Student: Which surface of the target does this minibinder cover?

Tutor: The target is a HEAT repeat-containing protein from Oceanospirillales. The binder lays its first helix and its sheet across a patch of helices and neighbouring strands and loops. All structures and binding effects here are predicted, not measured.

Student: The target sequence is: MSPVTKGICIVMMAWLVAGCANTEPRPVSAKDEPPTEQAAAVAYYVAKLPDRDYVETYGDADNPRPWYTAAEALGEIGKPAIPALVERLDSDDGYELMLALYAMMLASQDPTLQTETGGDFLRLGTVLSEDTNPANRRLALAWWLRYRHLWP

The starting binder is: MTSAFARNLLAMLEDAADEIGDGEEVNIPLRSDDGKIVHILARLRRDEDGDTISFNLSFYPGDVEYDLNLSDPDDVDEFLEDVDEEFGKAQ

This is the structural model for those sequences.
């Protein structure tokens, strides 16, 4: 009785896409970069706030912490980003809302804006999470009402 | 003298001291004056009477740590100078 080798191996499909894209190729550098014009950059990063994959990490390898790339970038843009972030405070997506609040707190620290507010940047509650969104949203809206006159 | 970054951090730590308990930790993301984001992981400590409030602080990126006695004005002054030198110097 000879054992028969059963082909239970998963079929490895070789995918070799034939290089047929030599017709009208666009430059390779297209659209992997955020826009450089400020209003377009704000719109780009705001659209990324709900993207759970648009996240990096920081801290120790044993306890990595999320680096929310879109919120960080909007925070670095500063004052010009805030009106668009305020529009996101009505989001039903708790993750997007949390990050809009994060970005708004960071953006309110823009030195130009702090000169205008007398140092009164948006200070959220100690814990920033989806569970704290209702309280933090209230703080952000109150801050916006105090300072919205600083935008046209 | 004291940078906006250092003042903002102190304000956030004072808020945290009112909101979290002994041994609890919070993440404080702040924008430095040059626009870079620094994350401060702040762990609260209270003495047995609750009158002394201290923080152990870890800064990222850079792995810088500080111990701050928030209840000691001289320690707060030294902390603000150290933070200014490290992260938040204005001009």
């Amino acid at each position: 009785m000879s054992p028969v080798t059963k082909g239970i191996c998963i079929v490895m499909m070789a995918w070799l896409v034939a290089g047929c894209a030599n017709t009208e190729p666009r430059p390779v550098s297209a659209k992997d970069e955020p826009p450089t014009e400020q209003a377009a950059a704000v719109a780009y990063y705001v659209a990324k706030l709900p993207d759970r994959d648009y996240v990096e990490t920081y801290g120790d390898a044993d306890n990595p912490r999320p680096w929310y790339t879109a919120a960080e970038a909007l925070g670095e843009i500063g004052k010009p980003a805030i009106p668009a972030l305020v529009e996101r405070l009505d989001s039903d997506d708790g993750y997007e809302l949390m990050l809009a609040l994060y970005a708004m707190m960071l953006a309110s620290q823009d030195p130009t804006l702090q000169t205008e507010t007398g140092g009164d940047f948006l200070r959220l509650g100690t814990v920033l999470s989806e569970d704290t969104n209702p309280a933090n949203r209230r703080l952000a809206l109150a801050w916006w009402l105090r300072y919205r006159h600083l935008w046209p | 003298m004291t940078s906006a970054f250092a003042r903002n951090l102190l304000a956030m730590l004072e808020d945290a001291a009112d909101e979290i308990g002994d041994g609890e930790e919070v993440n404080i993301p702040l924008r430095s004056d040059d626009g870079k984001i620094v994350h401060i992981l702040a762990r609260l400590r209270r003495d047995e009477d609750g009158d002394t409030i201290s923080f152990n602080l870890s800064f990222y990126p850079g792995d810088v740590e500080y111990d701050l006695n928030l209840s000691d004005p001289d320690d707060v002054d030294e902390f603000l100078e150290d933070v200014d030198e490290e992260f938040g110097k204005a001009q």

What does T2S/L30M do?

Tutor: It ranks higher and becomes the template, the design that subsequent mutants are built on and compared with. Binder Ser2 stays clear of the target, while Met30, on the first strand, only grazes target Leu106 and Gln109, as leucine did. These contacts don't explain the gain.

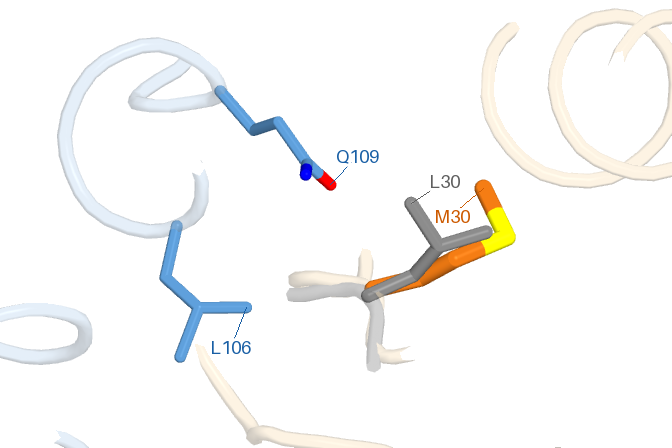
L30M beside target Leu106 and Gln109, with the old side chain gray, the new one orange and target residues blue. Dashes in these pictures mark polar contacts in a single prediction; only those that persist from model to model count as bonds in the text.

Student: And N8D/H39F/Y60Q?

Tutor: That ranks far lower, with no reliable placement on the target. In the template, binder Asn8 rests on target Phe121, binder Tyr60 meets target Tyr58 and Gly59, and binder His39 hydrogen-bonds to target Tyr58, Glu72 and Tyr102. Phenylalanine cannot make those bonds, which may contribute.

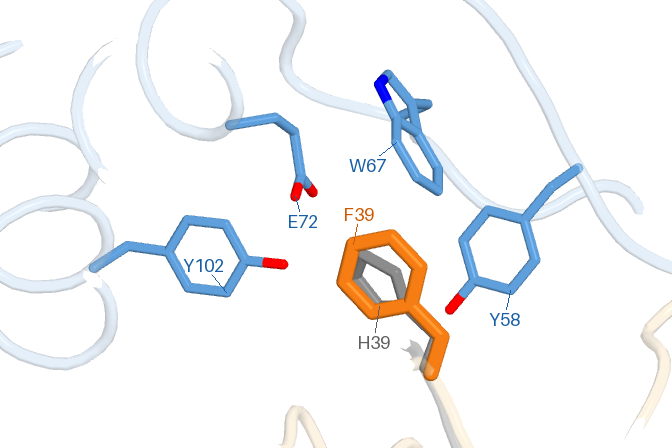
H39F laid onto the template's pose, with target Tyr58, Trp67, Glu72 and Tyr102.

Student: What about M30F/I37F?

Tutor: It also ranks much lower, and its position is uncertain. The template's Ile37, on the second strand, nestles against target Glu72, Glu76 and Leu106. A rigid ring may not fit there, though Phe30 could also be responsible.

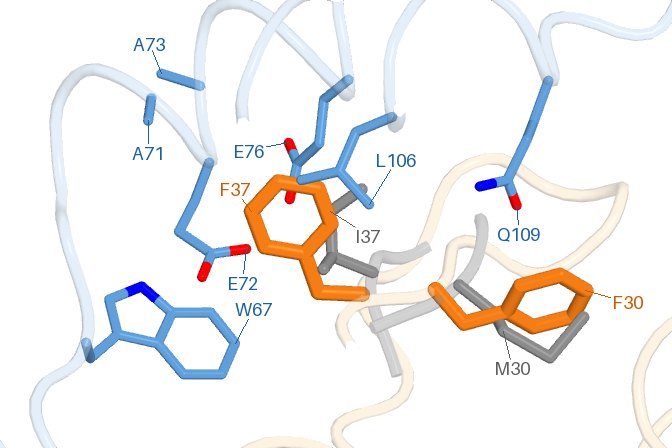
I37F and M30F laid onto the template's pose, near target Trp67, Glu72, Glu76, Leu106 and Gln109.

Student: How does D15T/R31Q fare?

Tutor: About level, so the template stays. Binder Thr15 gives up aspartate's salt bridge to target Arg123. Binder Gln31 still hydrogen-bonds to target Gln109 and the backbone of Gly75, and trades the backbone of Glu76 for that of Leu106. Neither original charge seems essential, unless the effects cancel.

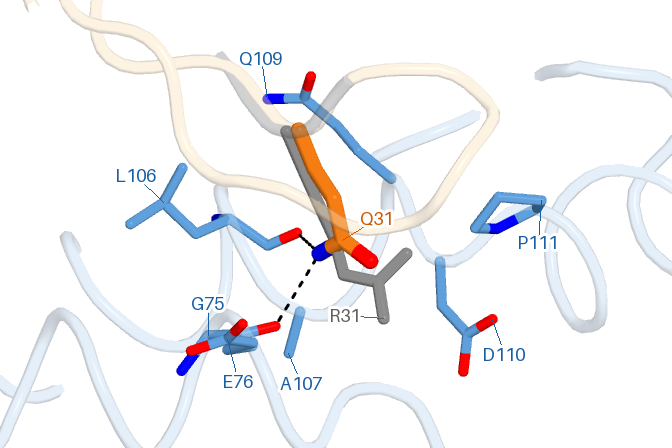
R31Q among target Gly75, Glu76, Leu106, Gln109 and Asp110.

Student: What happens with A4Y/E14R/I20L?

Tutor: This mutant ranks far higher and is the new template. In the binder's first helix, Ala4 had no lasting contact, whereas Tyr4 lies against target Pro111 and Gln114. The pose shifts, bringing binder Arg31 onto target Leu106 and binder Asp33 onto target Pro111. Aromatic rings stack well on proline, a plausible explanation, but Arg14 and Leu20 may help without touching the target.

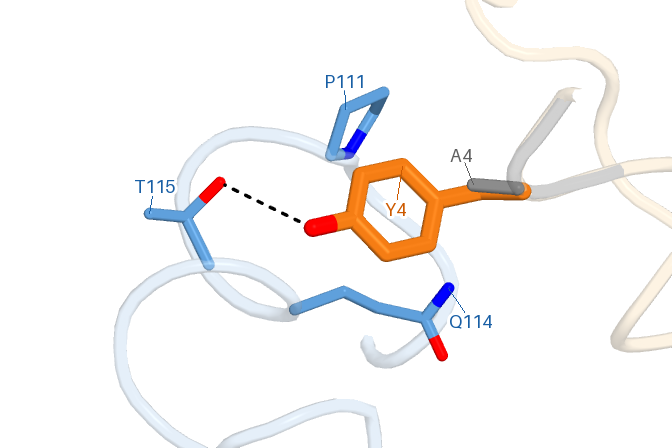
A4Y with target Pro111, Gln114 and Thr115, the old binder laid onto the new pose.

Student: And Y4Q/V64P?

Tutor: It ranks lower. Binder Gln4 keeps target Gln114 but loses Pro111, and the binder shifts. Pro64 makes no contact, though it could disturb the binder's fourth strand.

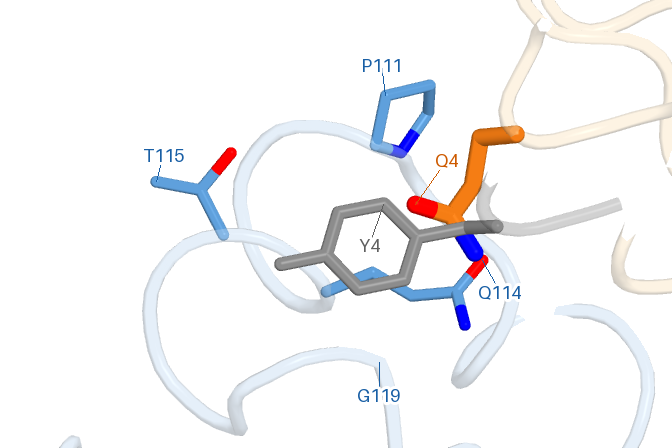
Y4Q near target Pro111, Gln114 and Thr115.

Student: What about Y4A/G62P?

Tutor: Far lower. Binder Ala4 loses target Pro111 and only brushes Gln114, consistent with the ring mattering. However, Pro62 also stiffens a binder loop outside the interface.

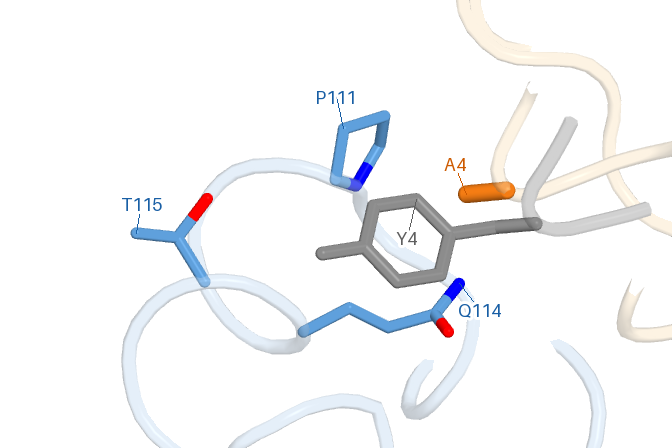
Y4A with target Pro111, Gln114 and Thr115.

Student: Where does H39Y/E65K land?

Tutor: Below the template. Binder Tyr39 hydrogen-bonds to target Glu72 and Tyr102 but lacks histidine's bond to Tyr58. Its neighbour on the binder, Ile37, loses target Trp67 and Glu76, so the larger ring may crowd this spot. Binder Lys65 makes no steady contact.

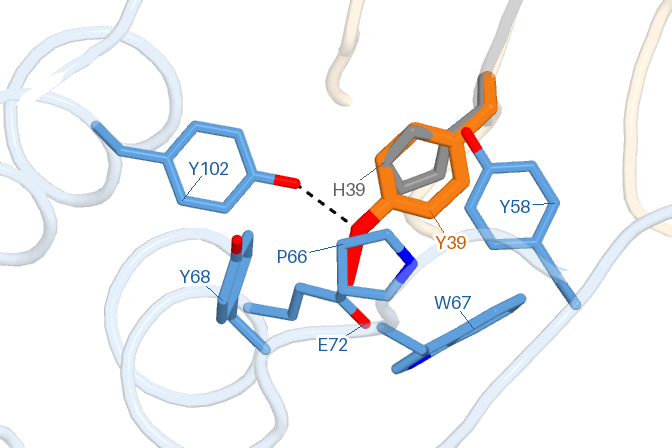
H39Y among target Tyr58, Trp67, Glu72 and Tyr102.

Student: And V26L/I37F/E65V?

Tutor: That combination ranks much lower. Binder Leu26 meets target Thr126 as valine did, and binder Val65 stays clear. Binder Phe37 keeps target Trp67 and Glu72 but loses Glu76 and Leu106 as the pose shifts. Both mutants carrying it fall heavily, suggesting a poor fit.

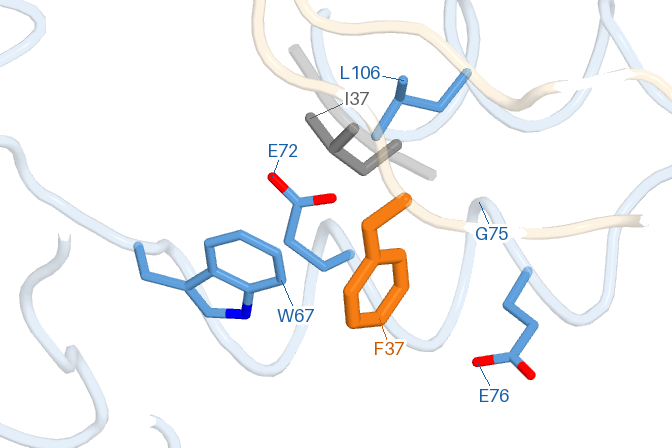
I37F with target Trp67, Glu72, Glu76 and Leu106.

Student: What does G62P/V64P/Y66Q do?

Tutor: It ranks lower. None of these binder positions holds the target before or after, yet the pose moves and binder Arg31 leaves target Leu106. Prolines restrict the backbone and cannot donate its hydrogen bond, so they may distort the binder's loop and fourth strand.

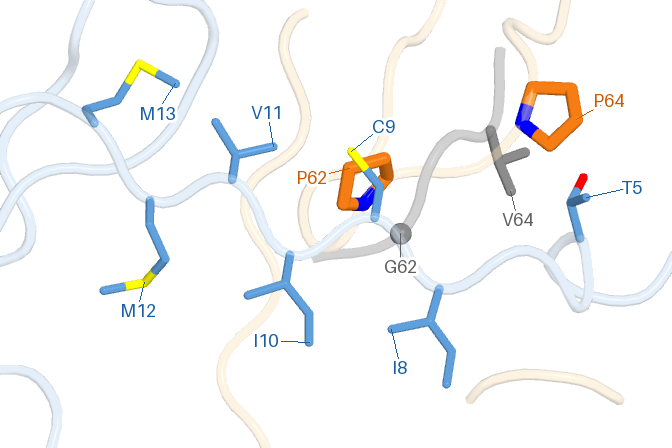
G62P and V64P, with target residues including Ile8, Cys9 and Met12.

Student: How about S32T/E86R?

Tutor: This one ranks higher and takes over as template. The pose shifts, but neither binder position has a steady target contact, so the cause is unclear. Threonine generally suits strands and might steady the first one, while Arg86 reverses a charge on the second helix.

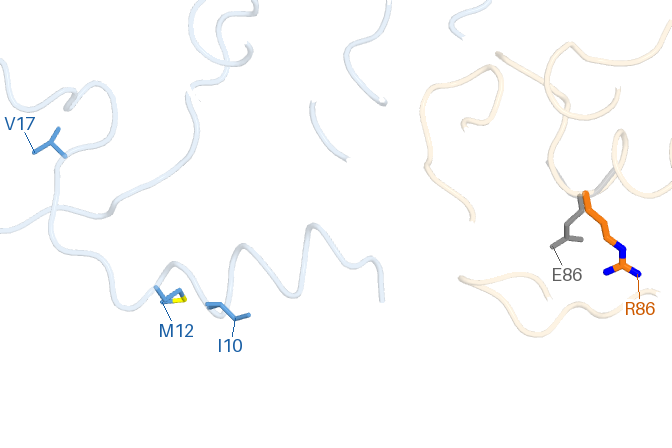
E86R, with target Ile10, Met12 and Val17.

Student: And D15E/A16M?

Tutor: It ranks far lower. Binder Glu15 preserves the salt bridge to target Arg123, and Met16, like alanine, only skims target Thr126. But binder Met12 leaves target Met105, and binder Glu19 loses its packing and backbone hydrogen bond with target Thr126. The longer side chains may unseat the helix.

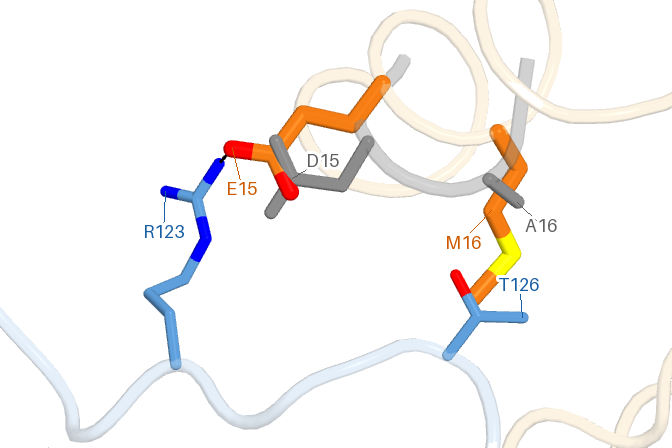
D15E and A16M beside target Arg123 and Thr126.

Student: What comes of D33E/I37L?

Tutor: The mutant ranks lower. Binder Leu37 keeps isoleucine's partners, but Glu33, in a binder loop, nearly lets go of target Pro111. In the shifted pose, binder Tyr4 also leaves that proline, which may explain the drop.

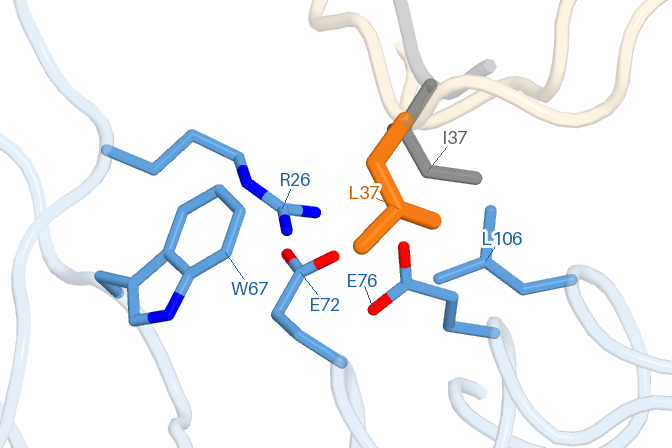
I37L with target Trp67, Glu72, Glu76 and Leu106, the old binder laid onto the new pose.

Student: And Y4N/E19Q?

Tutor: Much lower. Binder Asn4 loses target Pro111 and Gln114, while binder Gln19 loses glutamate's hydrogen bonds to the side chain and backbone of target Thr126. A neutral amide is a weaker acceptor than a carboxylate. Both ends of the helix appear to loosen, and either could matter.

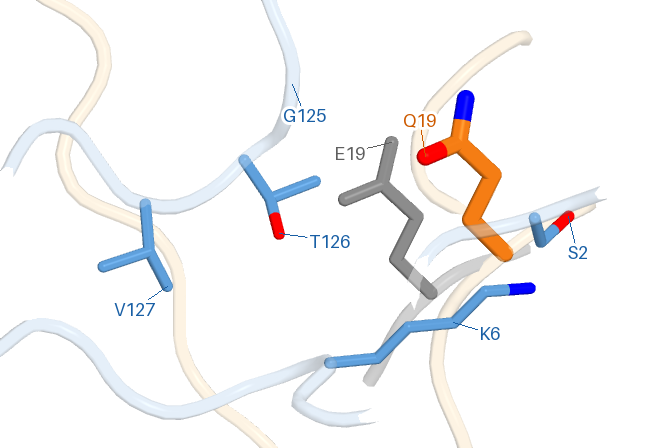
E19Q near target Gly125, Thr126 and Val127.

Student: How does P29L/R31V/H39R fare?

Tutor: It falls far below the template. Binder Leu29 trades target Met105 for Leu106. Binder Val31 cannot hydrogen-bond to the backbone of target Gly75 or Glu76, whereas glutamine still reached Gly75. Binder Arg39 forms a salt bridge with target Glu72 but loses the bonds to Tyr58 and Tyr102. Charge pairing apparently cannot offset these losses.

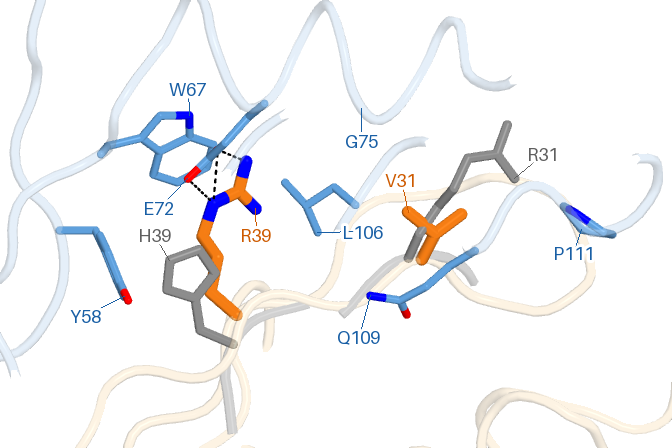
R31V and H39R with target Tyr58, Trp67, Glu72, Gly75, Leu106 and Gln109.

Student: What about N8I/D33I/Y60H?

Tutor: That ranks far lower too. Binder Ile8 keeps target Phe121 and gains Gln109, but cannot make asparagine's hydrogen bond to Gln114. Binder Ile33 hardly reaches target Pro111, and the smaller His60, on the third strand, loses target Tyr58 and Trp67. Any of these could contribute.

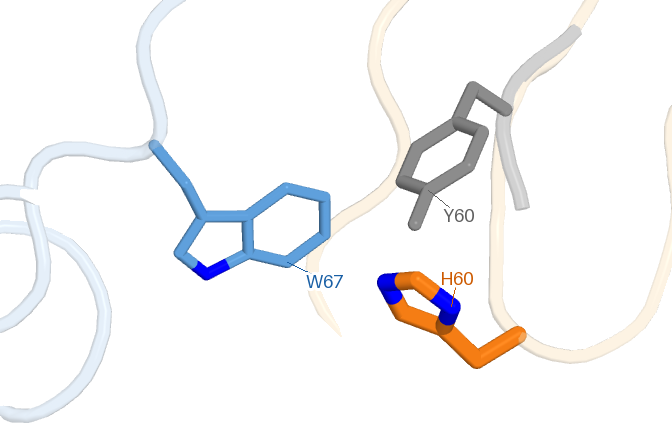
Y60H with target Trp67, the old binder laid onto the new pose.

Student: Which design is best overall?

Tutor: The one carrying T2S/A4Y/E14R/I20L/L30M/S32T/E86R. It ranks far higher than the start, with a confidently predicted interface: MSSYFARNLLAMLRDAADELGDGEEVNIPMRTDDGKIVHILARLRRDEDGDTISFNLSFYPGDVEYDLNLSDPDDVDEFLEDVDERFGKAQ

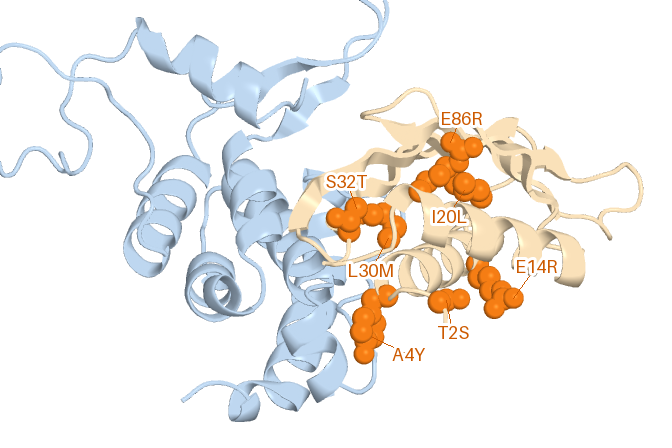
The final complex, with the target pale blue, the binder pale orange and side chains that differ from the start as orange spheres.

Student: So what does this target want from a binder?

Tutor: Every mutant combines mutations, so single-position preferences are inferences. On the binder's first helix, the predictions favor aromatic Tyr4 against target Pro111 and Gln114, polar Asn8 bonding to target Gln114, hydrophobic Met12 on target Met105 and Phe121, and acidic Glu19 at target Thr126.

On the sheet, they favor compact Pro29 against target Tyr102 and Met105, and a long hydrogen-bond donor at 31, arginine or glutamine, reaching the target's backbone around Gly75. Branched Ile37 fits between target Trp67 and Leu106, His39 links target Tyr58, Glu72 and Tyr102, and Tyr60 supplies a ring for target Tyr58 and Trp67. In the nearby loop, short Asp33 rests on target Pro111.

They disfavor smaller side chains at binder position 4, added bulk at 15 and 16 together, phenylalanine at 37, replacing His39, and prolines at 62 and 64. Keeping or adding a salt bridge does not by itself protect predicted binding when the surrounding fit suffers.